User: The target is a bacterial response regulatory domain-containing protein: MSDNLQVLLLDDEPIVGRRLKPALAKIGCEVEVFEDPEAALARMAQKEFDVVVTDIRMDQIDGMQVLEFVRDRWPRSKVIMITGYAMMSLAREAMEKGAFDFIAKPFKPDDLRRVIAKAAKALGSSLDFEAVEMEKANG

The starting binder is a nanobody, numbered sequentially along its chain: QVQLVESGGALVQPGGSLRLSCAASGFTLSGALVRWYRQAPGKEREWVAGMIYRTGSTSYEDSVKGRFTISRDDARNTVYLQMNSLKPEDTAVYYCNVLLNQFYWGQGTQVTVSS

Folding the sequences together gives this model.
Amino acid sequence: MSDNLQVLLLDDEPIVGRRLKPALAKIGCEVEVFEDPEAALARMAQKEFDVVVTDIRMDQIDGMQVLEFVRDRWPRSKVIMITGYAMMSLAREAMEKGAFDFIAKPFKPDDLRRVIAKAAKALGSSLDFEAVEMEKANG
Amino acid sequence: QVQLVESGGALVQPGGSLRLSCAASGFTLSGALVRWYRQAPGKEREWVAGMIYRTGSTSYEDSVKGRFTISRDDARNTVYLQMNSLKPEDTAVYYCNVLLNQFYWGQGTQVTVSS
Repeated sequence: MSDNLQVLLLDDEPIVGRRLKPALAKIGCEVEVFEDPEAALARMAQKEFDVVVTDIRMDQIDGMQVLEFVRDRWPRSKVIMITGYAMMSLAREAMEKGAFDFIAKPFKPDDLRRVIAKAAKALGSSLDFEAVEMEKANG
Repeated sequence: QVQLVESGGALVQPGGSLRLSCAASGFTLSGALVRWYRQAPGKEREWVAGMIYRTGSTSYEDSVKGRFTISRDDARNTVYLQMNSLKPEDTAVYYCNVLLNQFYWGQGTQVTVSS
């Protein structure tokens, strides 16, 4: 399979992608960042990603619908939901609809790297677990 | 030939109802994400409702939730938007959008809510 885990990151705040993309690259992720849900959906219609990270609530489209689209089109993909608030009912709904995991904001890049490492393991990926461990120890 | 045709737009009074249709030809909707968008004069196009065609799962923008219902007719390869309790702010051109391998758009149908 690929040497790099293919990750799509969808969040409508530009700073999120700018901060997280380099953090994920350190552990062997090849990240495509989208702020526009429409562009992300178009991309996912044409390419299977190993991991999809998406905000649960967005103005143009419900993140639950992104989850359901990916689960319908690409059953192998692991979908990780980001919630902007402590909304346990939405997180539970996402898990019932087949999300792999969720992360509540605010979170550190290490929190996301840890969840992605779990997804990579479930996929049988060659993700660099030593890089994840070293990043965790340093900070 | 791939084609999406919207219909059902009309002038209605506040509180009225309309049903819009989006008929697909040249492809089946079974693998698609189907959505309705609208664009009011001088505003950006906005998402209204969506449906994962194969599962029937639906989602709605907050301002239309409880008033609008998206549904489908597999036999006619058609998706509907039932619009109830219409308000002047619902006035817009309504567009059907289908994502399959790429986005497909209809030409739009005008809905006007005015006394």

Advisor: The structures and binding changes here all come from computation, and none is measured.

User: How would the binder fare with L99F?

Advisor: Likely far worse than the starting baseline. Leu99, in the binder's CDR3, nestles against the target's Leu41, Ala45 and Phe69. With phenylalanine, no reliable complex is predicted, perhaps because this hydrophobic patch fits leucine's shape closely.

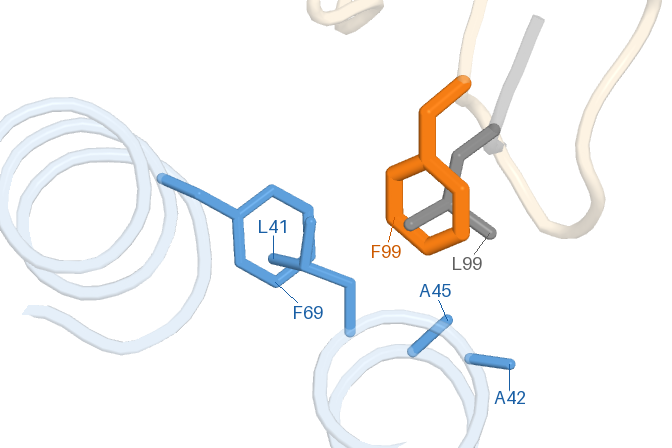
L99F near target Leu41, Ala45 and Phe69, with the old side chain gray, the new orange and target residues blue. In every panel, a dashed line is a polar contact in that particular model; the description keeps to bonds found in a majority of the models.

User: Is T58K+F103W worth synthesizing for tighter binding?

Advisor: Likely yes; it is predicted to bind better and becomes the baseline. In CDR3, Phe103 rests against the target's Glu38 and Ala42. Tryptophan lies against Glu38 and Leu41 and hydrogen-bonds to Glu38's backbone, which phenylalanine cannot do, though the binder's Leu33 loses Leu41. Position 58 in CDR2 makes no lasting contact either way, so tryptophan is the likelier contributor, but neither edit is tried alone.

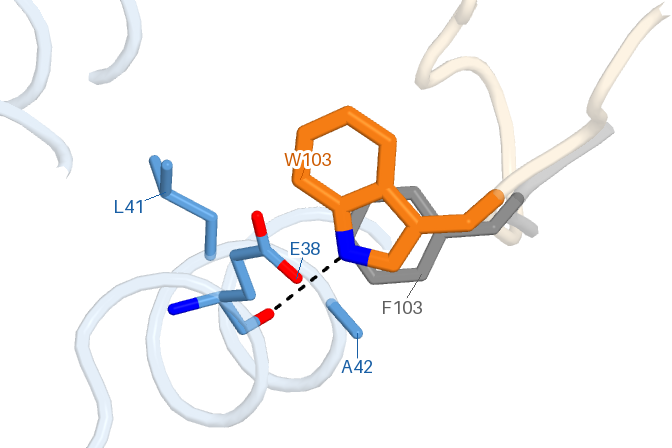
F103W beside target Glu38, Leu41 and Ala42.

User: Would R54T+S57Y+S59N+L99V be a step backward?

Advisor: Yes, predicted binding worsens greatly, with no dependable placement on the target. The edits remove Arg54's salt bridge to target Asp72 and Ser57's hydrogen-bonding hydroxyl beside target Glu68, and shorten the hydrophobic Leu99. Ser59 only grazed target Gln65. The blame cannot be divided.

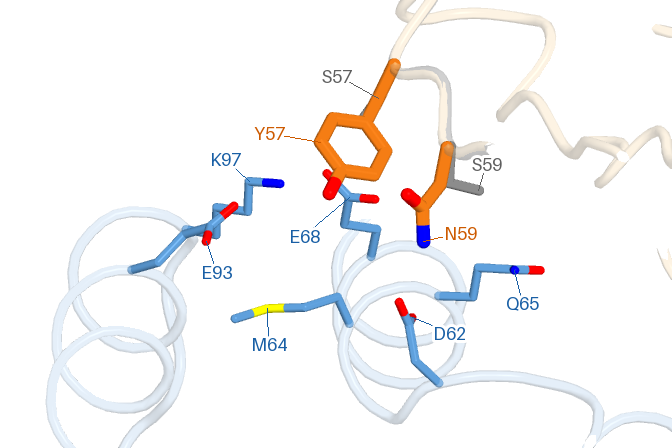
S57Y and S59N laid onto the earlier pose, near target Gln65 and Glu68.

User: Does L100E strengthen binding?

Advisor: Yes, in the prediction, and it joins the baseline. This CDR3 position hydrogen-bonds through its backbone to the target's Arg73 both before and after. The contacts therefore don't explain the gain, though a negative side chain near a positive arginine is plausibly favorable.

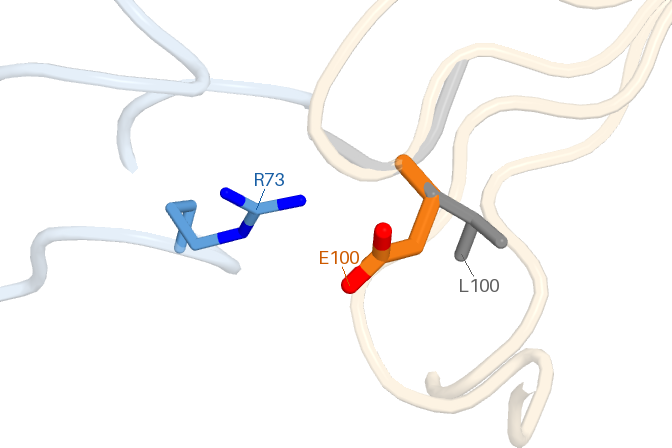
L100E beside target Arg73.

User: Is S57K+L99M a stronger binder than the baseline, or a weaker one?

Advisor: A far weaker one, by prediction, and its position on the target is uncertain. Lysine replaces the small serine bonded to target Glu68, while flexible methionine replaces branched leucine against target Leu41, Ala45 and Phe69. Complementary charge and retained hydrophobicity seem insufficient, though either edit could be responsible.

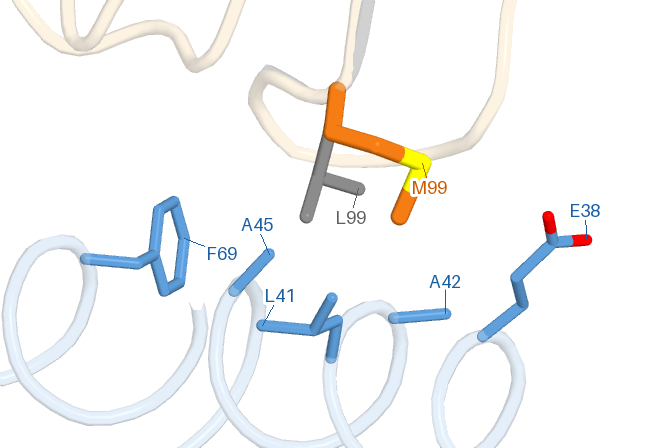
L99M laid onto the earlier pose, near target Leu41, Ala45 and Phe69.

User: How would R54F+S57M+E100D+W103F compare with the baseline?

Advisor: Likely far worse, with no trustworthy complex. The binder gives up the side chains that bond to target Asp72, Glu68 and the Glu38 backbone, and its acid near target Arg73 gets shorter. Losing several polar anchors together may be too much.

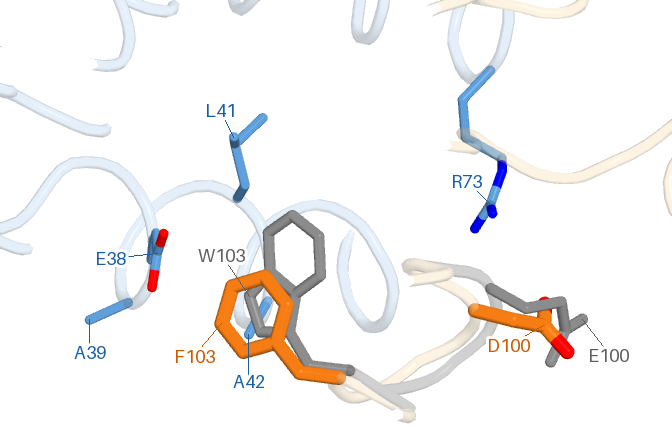
W103F and E100D laid onto the earlier pose, near target Glu38, Leu41 and Arg73.

User: Is I52F+N101W worth making?

Advisor: No, it probably binds much worse. In CDR2, Phe52 meets the same target residues as isoleucine did: Glu68, Phe69 and Asp72. In CDR3, Trp101 leans on target Gln46 but loses the backbone hydrogen bond Asn101 made to it. That loss may contribute, though the two edits' effects aren't separated here.

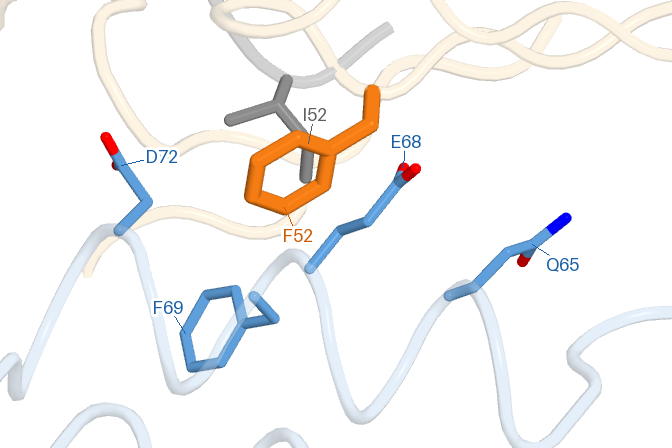
I52F beside target Glu68, Phe69 and Asp72.

User: Would T55H+S57N set the binder back?

Advisor: Yes, modelled binding worsens. His55 in CDR2 presses against target Asp72, which threonine only brushed, but Asn57 loses serine's hydrogen bond to target Glu68 and hardly reaches it. The added contact may not repay the lost bond.

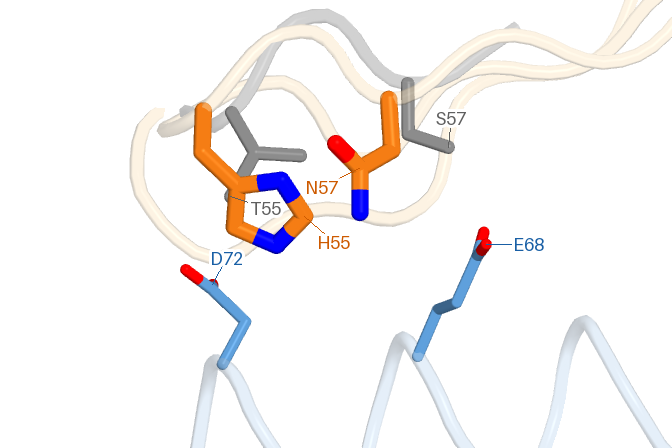
T55H and S57N near target Glu68 and Asp72.

User: Does I52F alone strengthen binding?

Advisor: No, predicted binding gets much weaker. The ring keeps target Glu68 and Phe69 but trades Asp72 for Gln65, and the binder's Leu33 loses its contact with Phe69. In this baseline, the larger side chain may disturb how its neighbors sit.

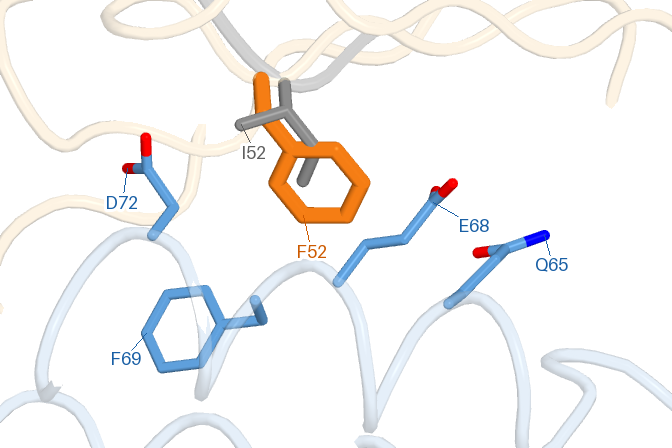
I52F among target Gln65, Glu68, Phe69 and Asp72.

User: Which describes L33A better, stronger or weaker?

Advisor: Much weaker, as modelled, with no convincing bound arrangement. Leu33 in CDR1 lies against the target's Phe69. Alanine is probably too short to cover that ring, which suggests this hydrophobic contact is important.

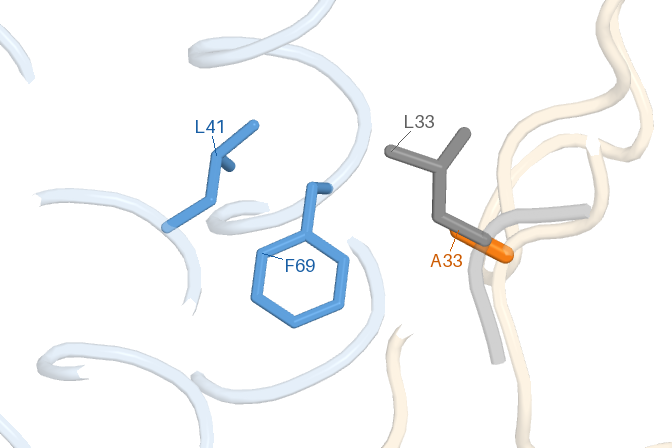
L33A laid onto the earlier pose, near target Leu41 and Phe69.

User: How would the binder do with S30T+I52F?

Advisor: Likely far worse than the baseline. Position 30 in CDR1 has no lasting contact either way, and Phe52 again trades target Asp72 for Gln65. The binder's Arg54 and Thr55 gain hydrogen bonds with Asp72, but framework Tyr37 loses its bond to target Glu38. Gains on one side may come at the other's expense.

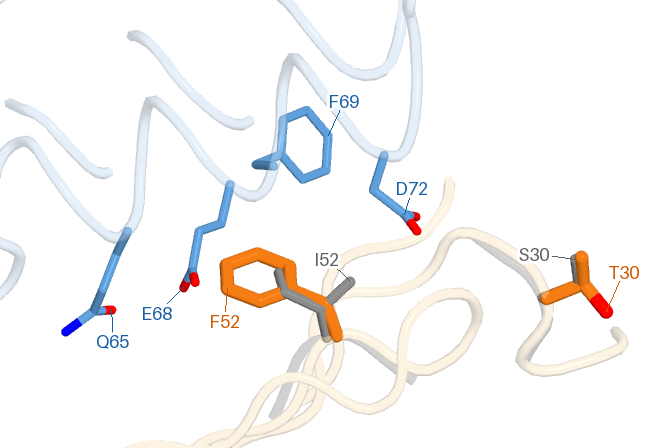
I52F and S30T, with target Gln65, Glu68, Phe69 and Asp72.

User: Is I52F+Y53F+K58A+N101W worth synthesizing?

Advisor: Likely yes; predicted binding improves, and all four edits enter the baseline. Phe52 holds target Glu68, Phe69 and Asp72, while Trp101 both leans on target Gln46 and keeps the backbone hydrogen bond to it. Framework Tyr37 and Trp47 gain hydrogen bonds with target Gln60, and Leu33 reaches target Gln65, though Gly31 loses a backbone bond to target Arg73.

Since I52F+N101W fared badly, Y53F, K58A or both make the difference. Yet position 53 has no lasting contact and Ala58 only skims Gln65, so they may act indirectly, letting CDR2 settle differently.

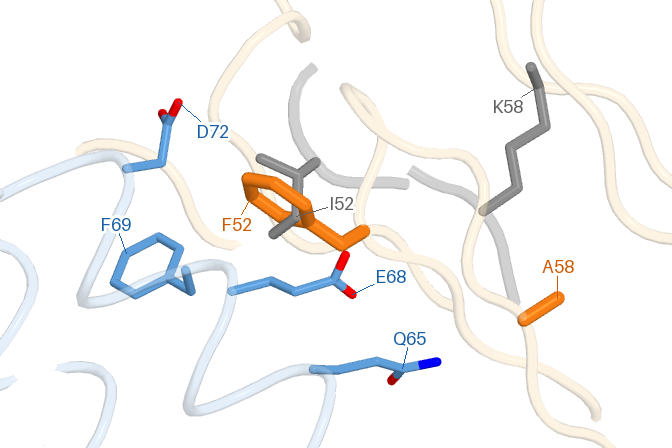
I52F and K58A near target Gln65, Glu68, Phe69 and Asp72.

User: Would G31L+L33I+A58G+L99P be a step backward?

Advisor: Yes, a large one in the prediction, which finds no reliable way to dock this candidate. Gly31 and Ala58 touched the target only lightly, but Leu33 and Leu99 both covered target Leu41 and Phe69. Reshaping both leucines is a plausible cause, and proline also constrains the CDR3 backbone, though no edit is isolated.

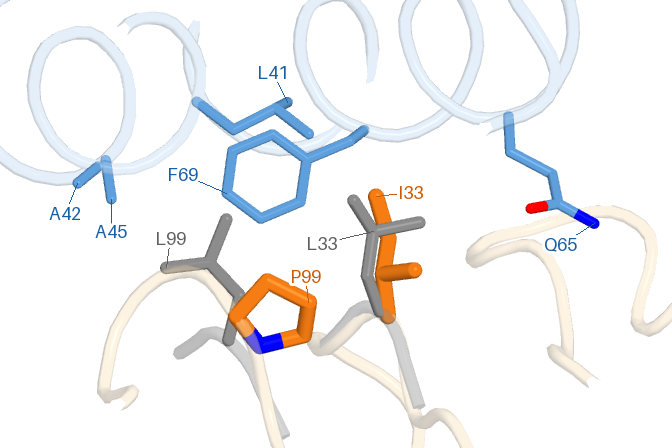
L33I and L99P laid onto the earlier pose, near target Leu41, Ala45, Gln65 and Phe69.

User: Does M51F tighten binding?

Advisor: No, binding is expected to weaken. This CDR2 position only grazes target Gln65 with either side chain, so the contacts don't explain the loss. The rigid ring might fit less well within the nanobody itself.

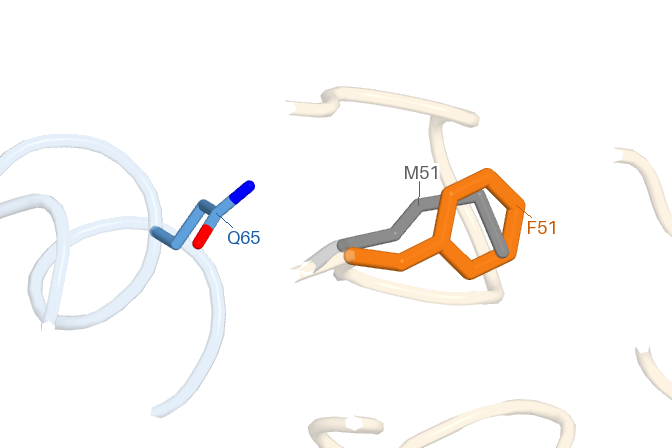
M51F near target Gln65.

User: Is G50T+F52M+R54L+S59H stronger or weaker than the baseline?

Advisor: Far weaker, by prediction, with no well-defined complex. Gly50's backbone and Ser59 both hydrogen-bonded to target Gln65, Phe52 covered target Glu68, Phe69 and Asp72, and Arg54 paired with Asp72. Leucine cannot make that salt bridge, and larger residues may crowd Gln65, but any of the four could be at fault.

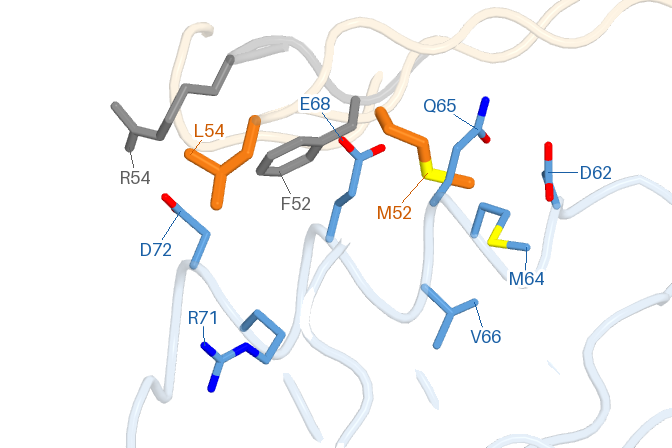
F52M and R54L laid onto the earlier pose, near target Gln65, Glu68 and Asp72.

User: How would R54N+T55H fare?

Advisor: Likely far worse than the baseline. Neutral Asn54 still touches target Asp72 but forms no salt bridge. Thr55 hydrogen-bonds to target Glu68 in this baseline, whereas histidine only brushes Glu68 and Asp72. The framework bonds to target Gln60 and Leu33's contact with target Gln65 also vanish, suggesting that these CDR2 anchors steady the wider interface.

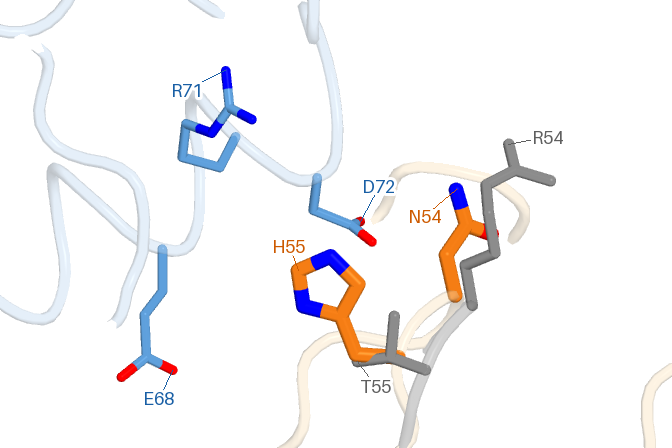
T55H and R54N near target Glu68 and Asp72, with the old binder laid onto the new pose.

User: Is G31S+S57N worth making for tighter binding?

Advisor: Probably not; predicted binding looks about unchanged, so the baseline stays. Ser31 in CDR1 skims target Phe69, Asp72 and Arg73, as glycine did. Asn57 keeps serine's backbone bond to target Gln65 and hydrogen bond to target Glu68, and sits closer against Glu68. That bond was lost in T55H+S57N, so asparagine's fit seems to depend on its surroundings.

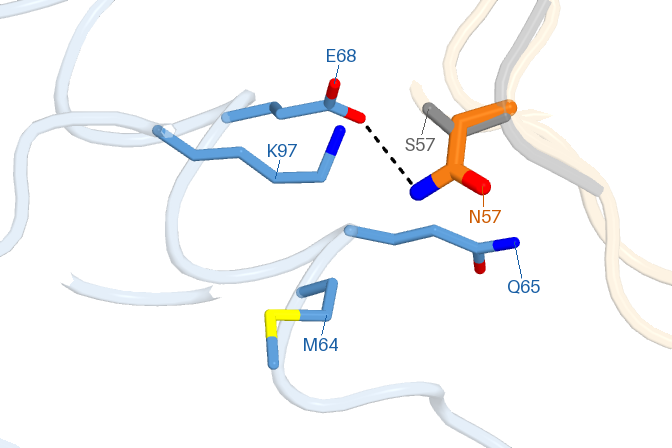
S57N beside target Gln65 and Glu68.

User: Which design is best overall, and what does this target want?

Advisor: The best carries I52F+Y53F+T58A+L100E+N101W+F103W relative to the start. It is predicted to bind far better, with a confidently modelled interface: QVQLVESGGALVQPGGSLRLSCAASGFTLSGALVRWYRQAPGKEREWVAGMFFRTGSASYEDSVKGRFTISRDDARNTVYLQMNSLKPEDTAVYYCNVLEWQWYWGQGTQVTVSS

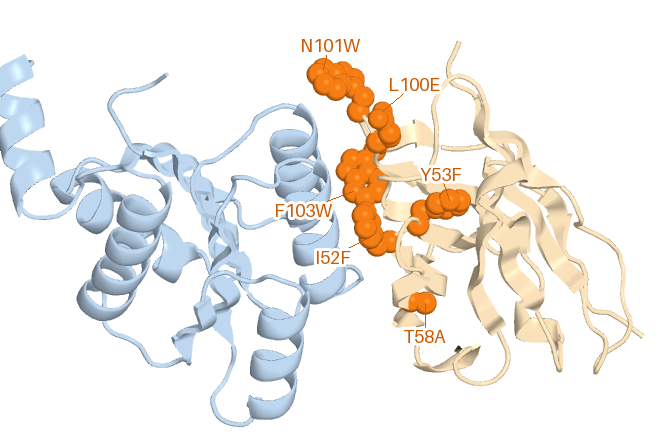
The whole final complex, with the target pale blue, the binder pale orange and side chains that differ from the start as orange spheres.

The predictions favor leucines at binder positions 33 and 99, covering the target's hydrophobic patch around Leu41 and Phe69. Around it they favor complementary charges: the binder's Arg35, Arg54 and Glu100 form salt bridges in the final model with target Glu38, Asp72 and Arg73, respectively.

Small polar side chains suit binder positions 55 and 57, facing target Glu68, and 59, facing Gln65, which Gly50's backbone also engages. Framework Tyr37 bonds to target Glu38 and Gln60, and Trp47 to the Gln60 backbone. The favored design has tryptophans at 103, against target Glu38 and Leu41, and at 101, against Gln46, though neither is tried alone. Phe52 and Trp101 are favored only in the company of Phe53 and Ala58.

The predictions argue against shrinking Leu33, replacing Leu99, putting phenylalanine at 51 or introducing Phe52 by itself. Every candidate that replaces Arg54 also fares far worse, though always alongside other edits, so its positive charge looks worth keeping.